# Fitting a helical minibinder to a Mesonia LysM protein

The site on this LysM domain-containing protein from Mesonia posed a mixed chemical problem. Its helices and loops presented hydrophobic side chains among amides, charges and exposed backbone, so a binder had to cover greasy surface without stranding polar groups away from water.

Target sequence: MKSFLFNKNKGVCLFDFEQTTAESNAQAIQNMRNLLNIHKMSIHDLNLELADGILTVYGEVNCQKTKEIVILLLGNAKGIACVNDKMSLYQELTNGPANANKPSQFYEITPTDNLKKIAKRFYGDESYIDKIINANKPLLTGPTDVFSGLVIRIPN

Starting minibinder, 68 residues: SERRRRREELMQMAQFLEQQMNYLEQELSKDDGAESKKEAKGLMRYLKRYYDAVMEEMEEQEEEEEQQ

Computed backbone of the complex, before any changes:
Amino acid sequence: MKSFLFNKNKGVCLFDFEQTTAESNAQAIQNMRNLLNIHKMSIHDLNLELADGILTVYGEVNCQKTKEIVILLLGNAKGIACVNDKMSLYQELTNGPANANKPSQFYEITPTDNLKKIAKRFYGDESYIDKIINANKPLLTGPTDVFSGLVIRIPN
Amino acid sequence: SERRRRREELMQMAQFLEQQMNYLEQELSKDDGAESKKEAKGLMRYLKRYYDAVMEEMEEQEEEEEQQ
């Protein structure tokens, strides 16, 4: 099990995080399911558990990128402090290429960041912005879609 | 039916997203700092894309029903 930290005070408001009733959690879970469905995320046997800003995600996905995008889409919801990953990869049942399943580094955007600075920091070259954008679709679709507190994946 | 349930889910999500966008517009009209406005604009762009995706899926379902 891997745990991923998120900024609970930042992100898309998918539920009233100031309420902790069972009804509020059920609504949040339904909204999270809808978010994944509308973005066409391919997850088999999806199950979500939410308690006290901690989200646990179960299911089977086809690749490491899909797993990380699911975590990012849900974890960047306002009110989520942590995502516990209990998903498995189909490729874990076969000997796939190791680099294809290598986890990416997650990075929280700071107030002074933009994608040019992040690309230069991680790749030495500002021209790698599109690599970062493509690695984070549909969370990102363009260079101005980042803001402080958003967590993104930095592709290998 | 599964199709009717899916339409209700899309309608619920569209209404929820409209409420969130309306809330962010109210926050943008307040005398807040530049960082708070930058965050609200980023969230608005994200919510708008999500809302448009929901509306597009509902439109596709209407087209399928009209062809029946």

All structures and binding effects described here were predicted by computation, and none is an experimental finding. Each step edited the template, meaning the best design so far. Residues belong to the binder unless marked as the target's.

## Helix 2 and the target's loops

With E9V+R45K, the binder was predicted to bind less readily, and the starting design remained the template. Glu9 had only grazed target Gln30 and Asn34, while Arg45 had hydrogen-bonded to the backbone of target Thr144. The variant could not be placed reliably, so neither edit could be singled out.

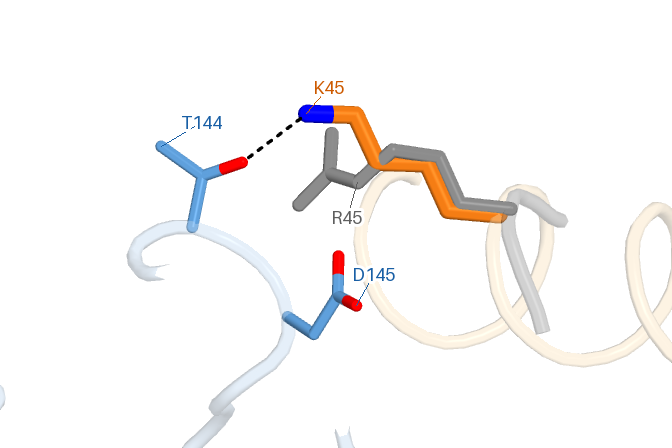
R45K beside target Thr144 and Asp145, with the old side chain gray, the new one orange and target residues blue. Here and below, any dashes link polar atoms that lie close in one sampled model; the description keeps to bonds found in a majority of the models.

Carrying E39D+L47I, the modelled complex appeared far more stable and became the template. Glu39 had formed a salt bridge with target Lys10. Asp39 instead lay against target Phe147 and Ser148, hydrogen-bonding to the serine's backbone and side chain, and helix 1 gained contacts too. Ile47 met target Val12 as leucine had, which suggested, without proving it, that the shorter carboxylate mattered more.

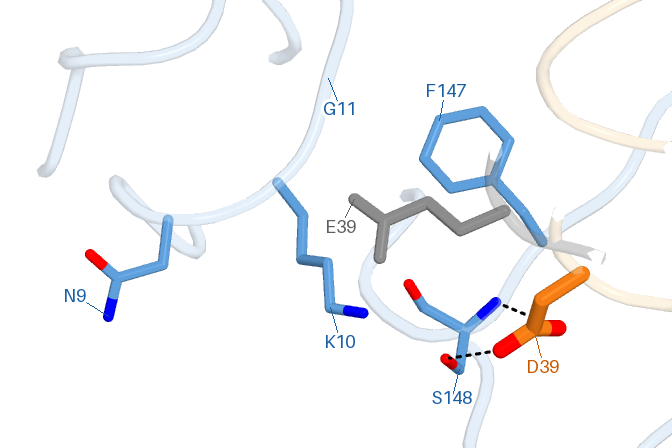
E39D among target Lys10, Phe147 and Ser148.

The next step evaluated R6S+D39K, which was predicted to bind far more weakly and was dropped. Arg6 had hydrogen-bonded to target Asn34, and Asp39 to target Ser148. A lysine side chain cannot accept hydrogen bonds as aspartate does, but no dependable structure emerged to support that explanation.

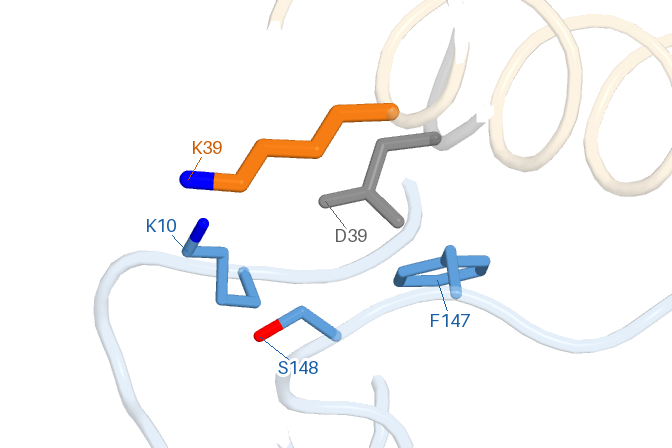
D39K near target Lys10, Phe147 and Ser148.

## The face of helix 1

E9F+M13R+F16L greatly weakened predicted binding and was discarded. Glu9 had rested on target Gln30, Met13 on target Leu35, and Phe16 across target Cys13, Leu14, Phe15 and Gln27. Adding charge beside a leucine or removing the ring at 16 could have been costly, though the variant's placement was too uncertain to tell.

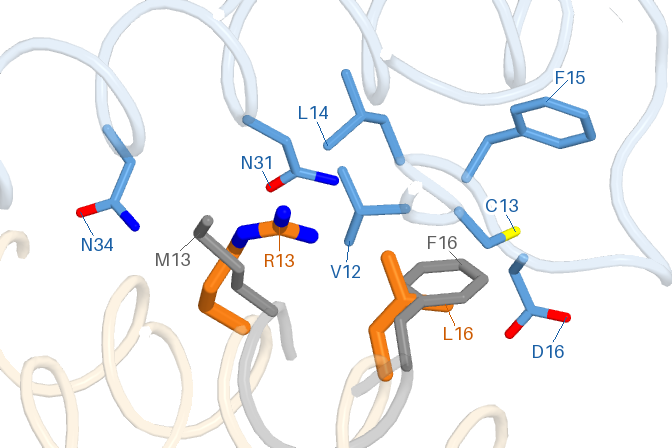
F16L and M13R with target Cys13, Leu14, Phe15, Asn31 and Asn34.

Given M13H+I47G, the binder was expected to bind far less readily, and the template stood. His13 kept methionine's contact with target Leu35 and added target Leu14 and Asn31, but Gly47 scarcely reached target Val12. Glu57 also lost its salt bridge to target Lys40. Glycine may have left a cavity and loosened helix 2, or histidine may have suited its greasy neighbours poorly.

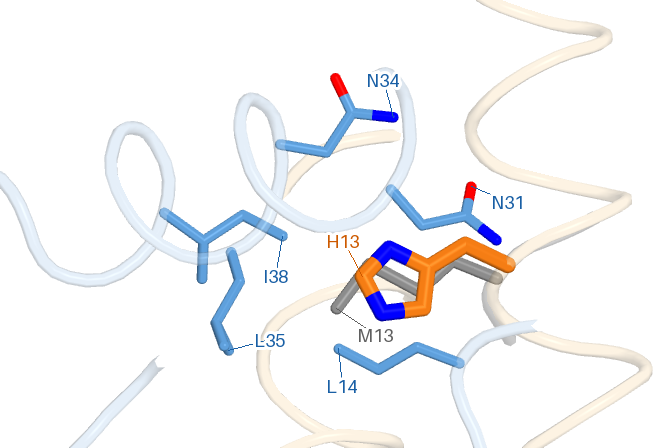
M13H beside target Leu14, Asn31 and Leu35.

## The ends and middle of helix 2

With L10Y+K38R+V54L, the computed complex appeared more stable, and all three edits were carried forward. Arg38 kept lysine's hydrogen bond to the backbone of target Asp113 and added others to target Ser148 and the backbone of target Thr110, as its branched guanidinium allowed. Tyr10 extended leucine's coverage from target Asn34 to target Ile38, which residue 54 touched before and after. The credit could not be divided.

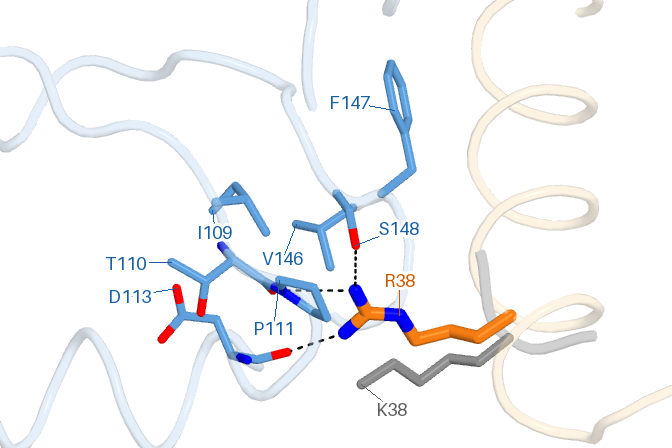
K38R among target Thr110, Asp113 and Ser148.

R45W+Y46E+R49F was evaluated next, was predicted to bind more weakly, and was set aside. Both arginines had paired with target Asp145, and Tyr46 had nestled among target Val12, Leu139, Phe147 and Leu150. The binder now sat differently, with Trp45 against target Val12, Leu14, Leu35 and neighbours, and Glu46 and Phe49 on target Phe15. This new packing apparently did not repay the loss of the old network.

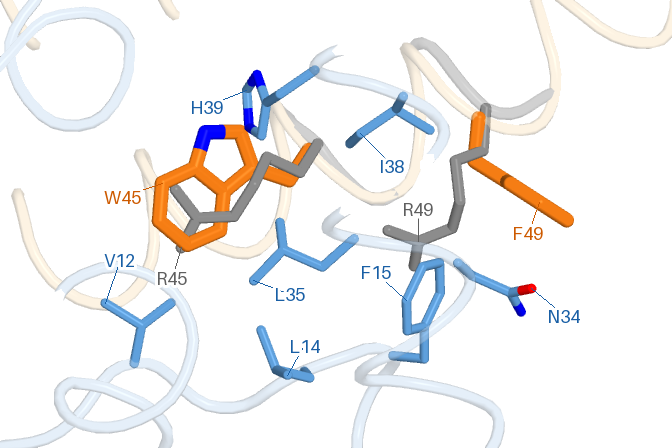
R45W and R49F near target Leu14, Phe15, Leu35 and His39, with the old binder laid onto the new pose.

I47H+E57S strengthened predicted binding and entered the template. His47 preserved isoleucine's contact with target Val12 and added a hydrogen bond to the backbone of target Cys13, while Tyr46 gained one to the backbone of target Leu139. Ser57 gave up glutamate's salt bridge with target Lys40, making histidine, which can both pack and bond, the likelier contributor.

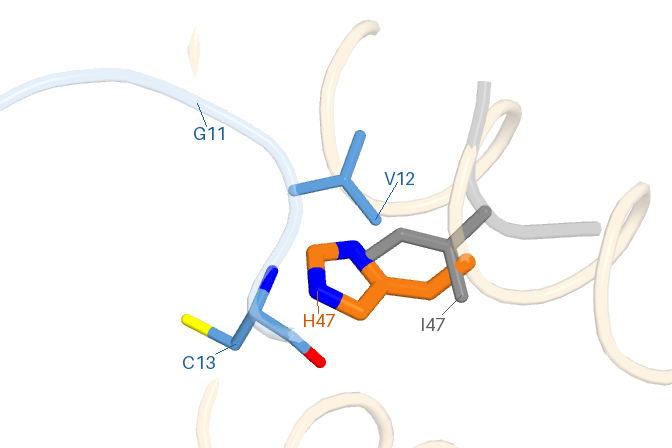
I47H beside target Gly11, Val12 and Cys13.

Bearing R3V+R5K+E35Y+G42A, the binder was predicted to bind more readily and became the template. Ala42 settled against target Phe147, which glycine had only brushed, and alanine also generally favors a helix. In the binder's loop, Tyr35 hydrogen-bonded to target Lys78, whereas glutamate had found no lasting partner. Positions 3 and 5 stayed clear of the target.

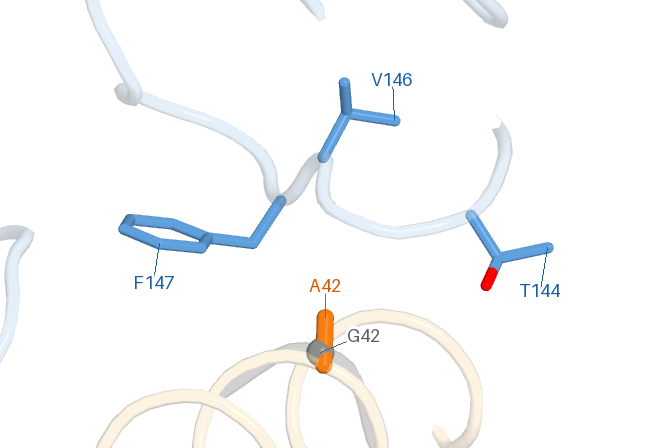
G42A near target Thr144, Val146 and Phe147.

## Side chains around target Leu14 and Phe147

Carrying F16N+E18Q+L43I, the modelled complex appeared less stable and was not kept. Phe16 had spanned target Cys13 through Asp16, whereas Asn16 offered only a hydrogen bond to the backbone of target Leu14. Residue 43 still touched target Phe147, and residue 18 remained outside the interface. Tyr35 and Arg38 also lost hydrogen bonds, so the cost may have spread beyond the missing ring.

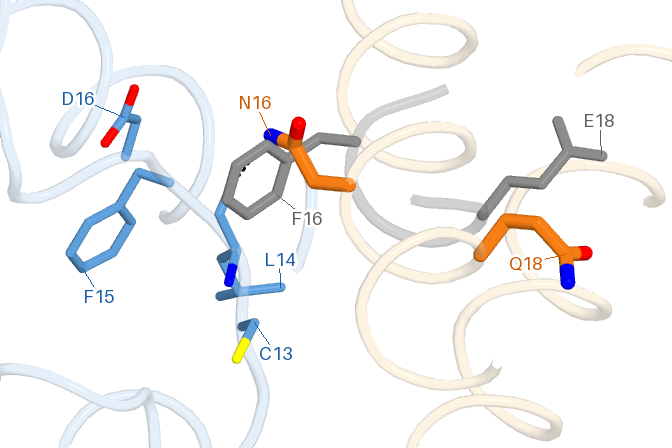
F16N and E18Q with target Cys13, Leu14, Phe15 and Asp16.

On evaluation, R6T+F16N+R49T was predicted to bind far more weakly than the template, which stayed. Residue 6 had no lasting contact in either form, and Asn16 merely skimmed the surface phenylalanine had covered. Arg49 had bonded to target Thr141, Asp145 and the backbone of target Pro138 and Leu139. Threonine, short and uncharged, hardly reached that loop, so both helices probably lost grip.

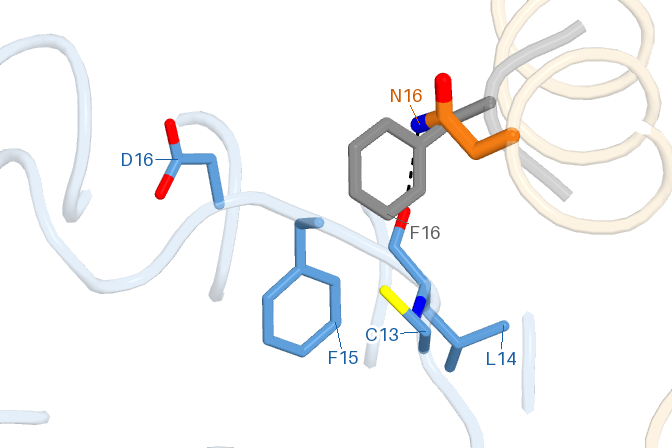
F16N beside target Cys13, Leu14, Phe15 and Asp16.

R38G+L43M weakened computed binding and was dropped. Gly38 had no side chain to continue arginine's hydrogen bonds with target Thr110, Asp113 and Ser148, while Met43 retained leucine's contact with target Phe147. The missing arginine seemed the simpler explanation, although Tyr35 and Tyr46 lost hydrogen bonds as well.

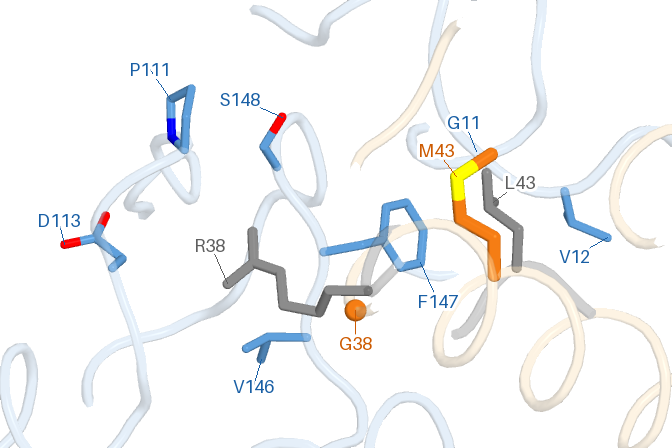
R38G and L43M near target Val12, Asp113, Phe147 and Ser148.

With F16N+L43I, the binder was expected to bind less readily, leaving the template unchanged. Asn16 touched target Leu14 and Phe15 and bonded to the former's backbone, but covered less than the ring had. Ile43 stayed on target Phe147. E18Q was therefore unnecessary for the earlier decline, though these two edits remained entangled.

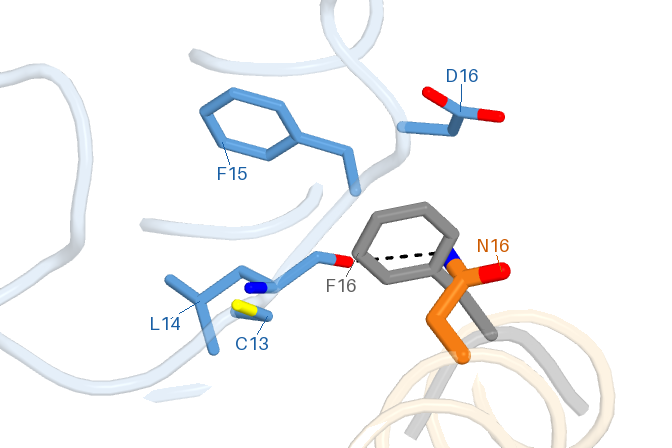
F16N against the target stretch from Cys13 to Asp16.

Carrying L43I+R49T, the predicted complex appeared less stable and was rejected. Ile43 held the contact with target Phe147, but Thr49 kept none of arginine's loop network. Arg38 lost its bonds to target Thr110 and Ser148, as in every variant containing L43I, hinting that branching close to the backbone disturbed the fit nearby.

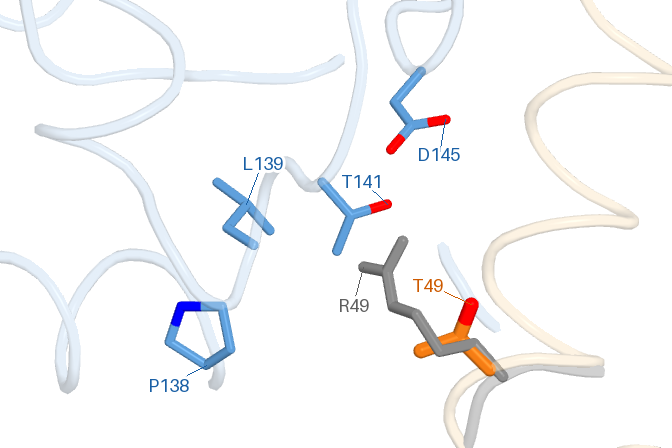
R49T near target Pro138, Leu139, Thr141 and Asp145.

## The aromatic contacts of both helices

Q12A+D39M+Y50V, once evaluated, was predicted to bind more weakly and was not adopted. Tyr50 had reached target Val12, Leu14, Leu35 and His39, of which valine retained only Leu35. Met39 touched target Lys10 and Phe147 but lacked aspartate's bonds to target Ser148, and Arg38 lost its hydrogen bonds too. Gln12 had only grazed target Gln27, so its replacement probably mattered least.

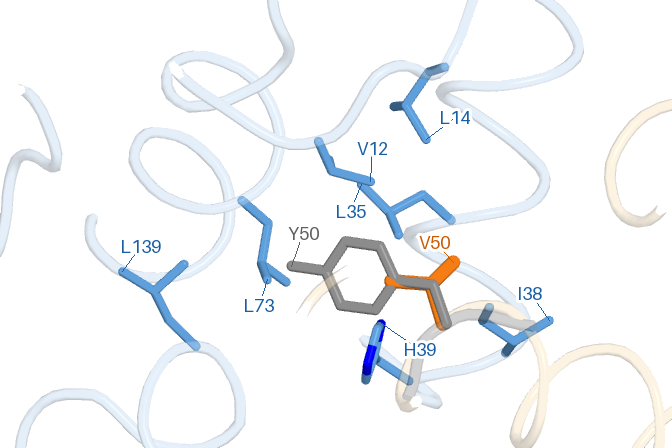
Y50V among target Val12, Leu14, Leu35 and His39.

Y10L+F16H+H47L sharply weakened modelled binding, and the template was retained. Leu10 kept tyrosine's contact with target Asn34 but missed target Ile38, and His16 made little of phenylalanine's packing. Leu47 still met target Val12 but could not hydrogen-bond to target Cys13, and Tyr46 lost its bonds to the target backbone. These losses plausibly compounded one another.

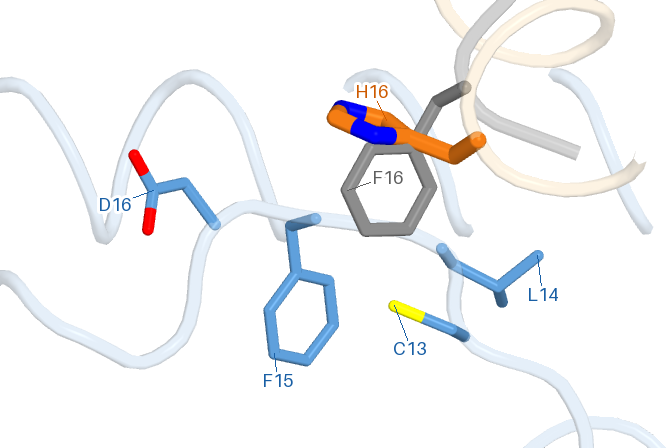
F16H beside target Cys13, Leu14, Phe15 and Asp16.

## The whole interface

The best design overall came from the R3V+R5K+E35Y+G42A step and also carried L10Y+K38R+E39D+L47H+V54L+E57S relative to the start. It was predicted to bind far better than the starting design, with a confidently modelled interface.

Final sequence: SEVRKRREEYMQMAQFLEQQMNYLEQELSKDDGAYSKRDAKALMRYHKRYYDALMESMEEQEEEEEQQ

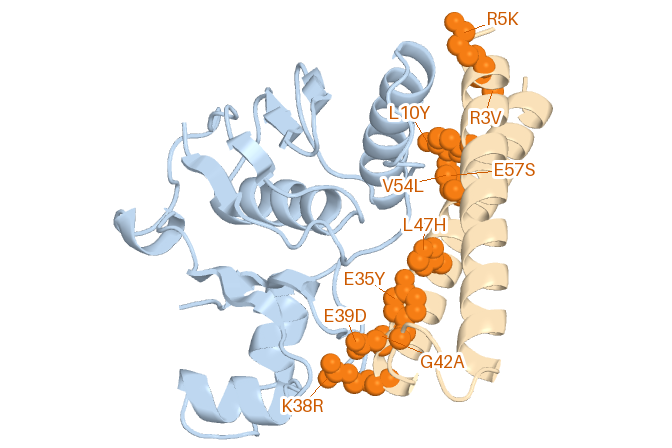
The whole final complex, with the target pale blue, the binder pale orange and side chains that differ from the start as orange spheres.

The predictions favored broad rings over the target's hydrophobic surface: Phe16 along target Cys13 to Asp16, Tyr46 among target Val12, Leu139 and Phe147, and Tyr50 over target Leu14 and Leu35. Tyr10, Met13 and Leu54 supplied packing around target Leu35 and Ile38, while small Ala42 and Leu43 covered target Phe147.

Along the target's loops, they favored side chains able to hydrogen-bond to backbone. These were arginines at 38, 45 and 49, the last two also pairing with target Asp145, a short carboxylate at 39 for target Ser148, and histidine at 47 for target Cys13. Because edits came in groups, each preference remained an inference. On that footing, the predictions argued against replacing those arginines or Asp39, shrinking the rings at 16 or 50, placing polar residues at 13, or using isoleucine at 43 or glycine at 47.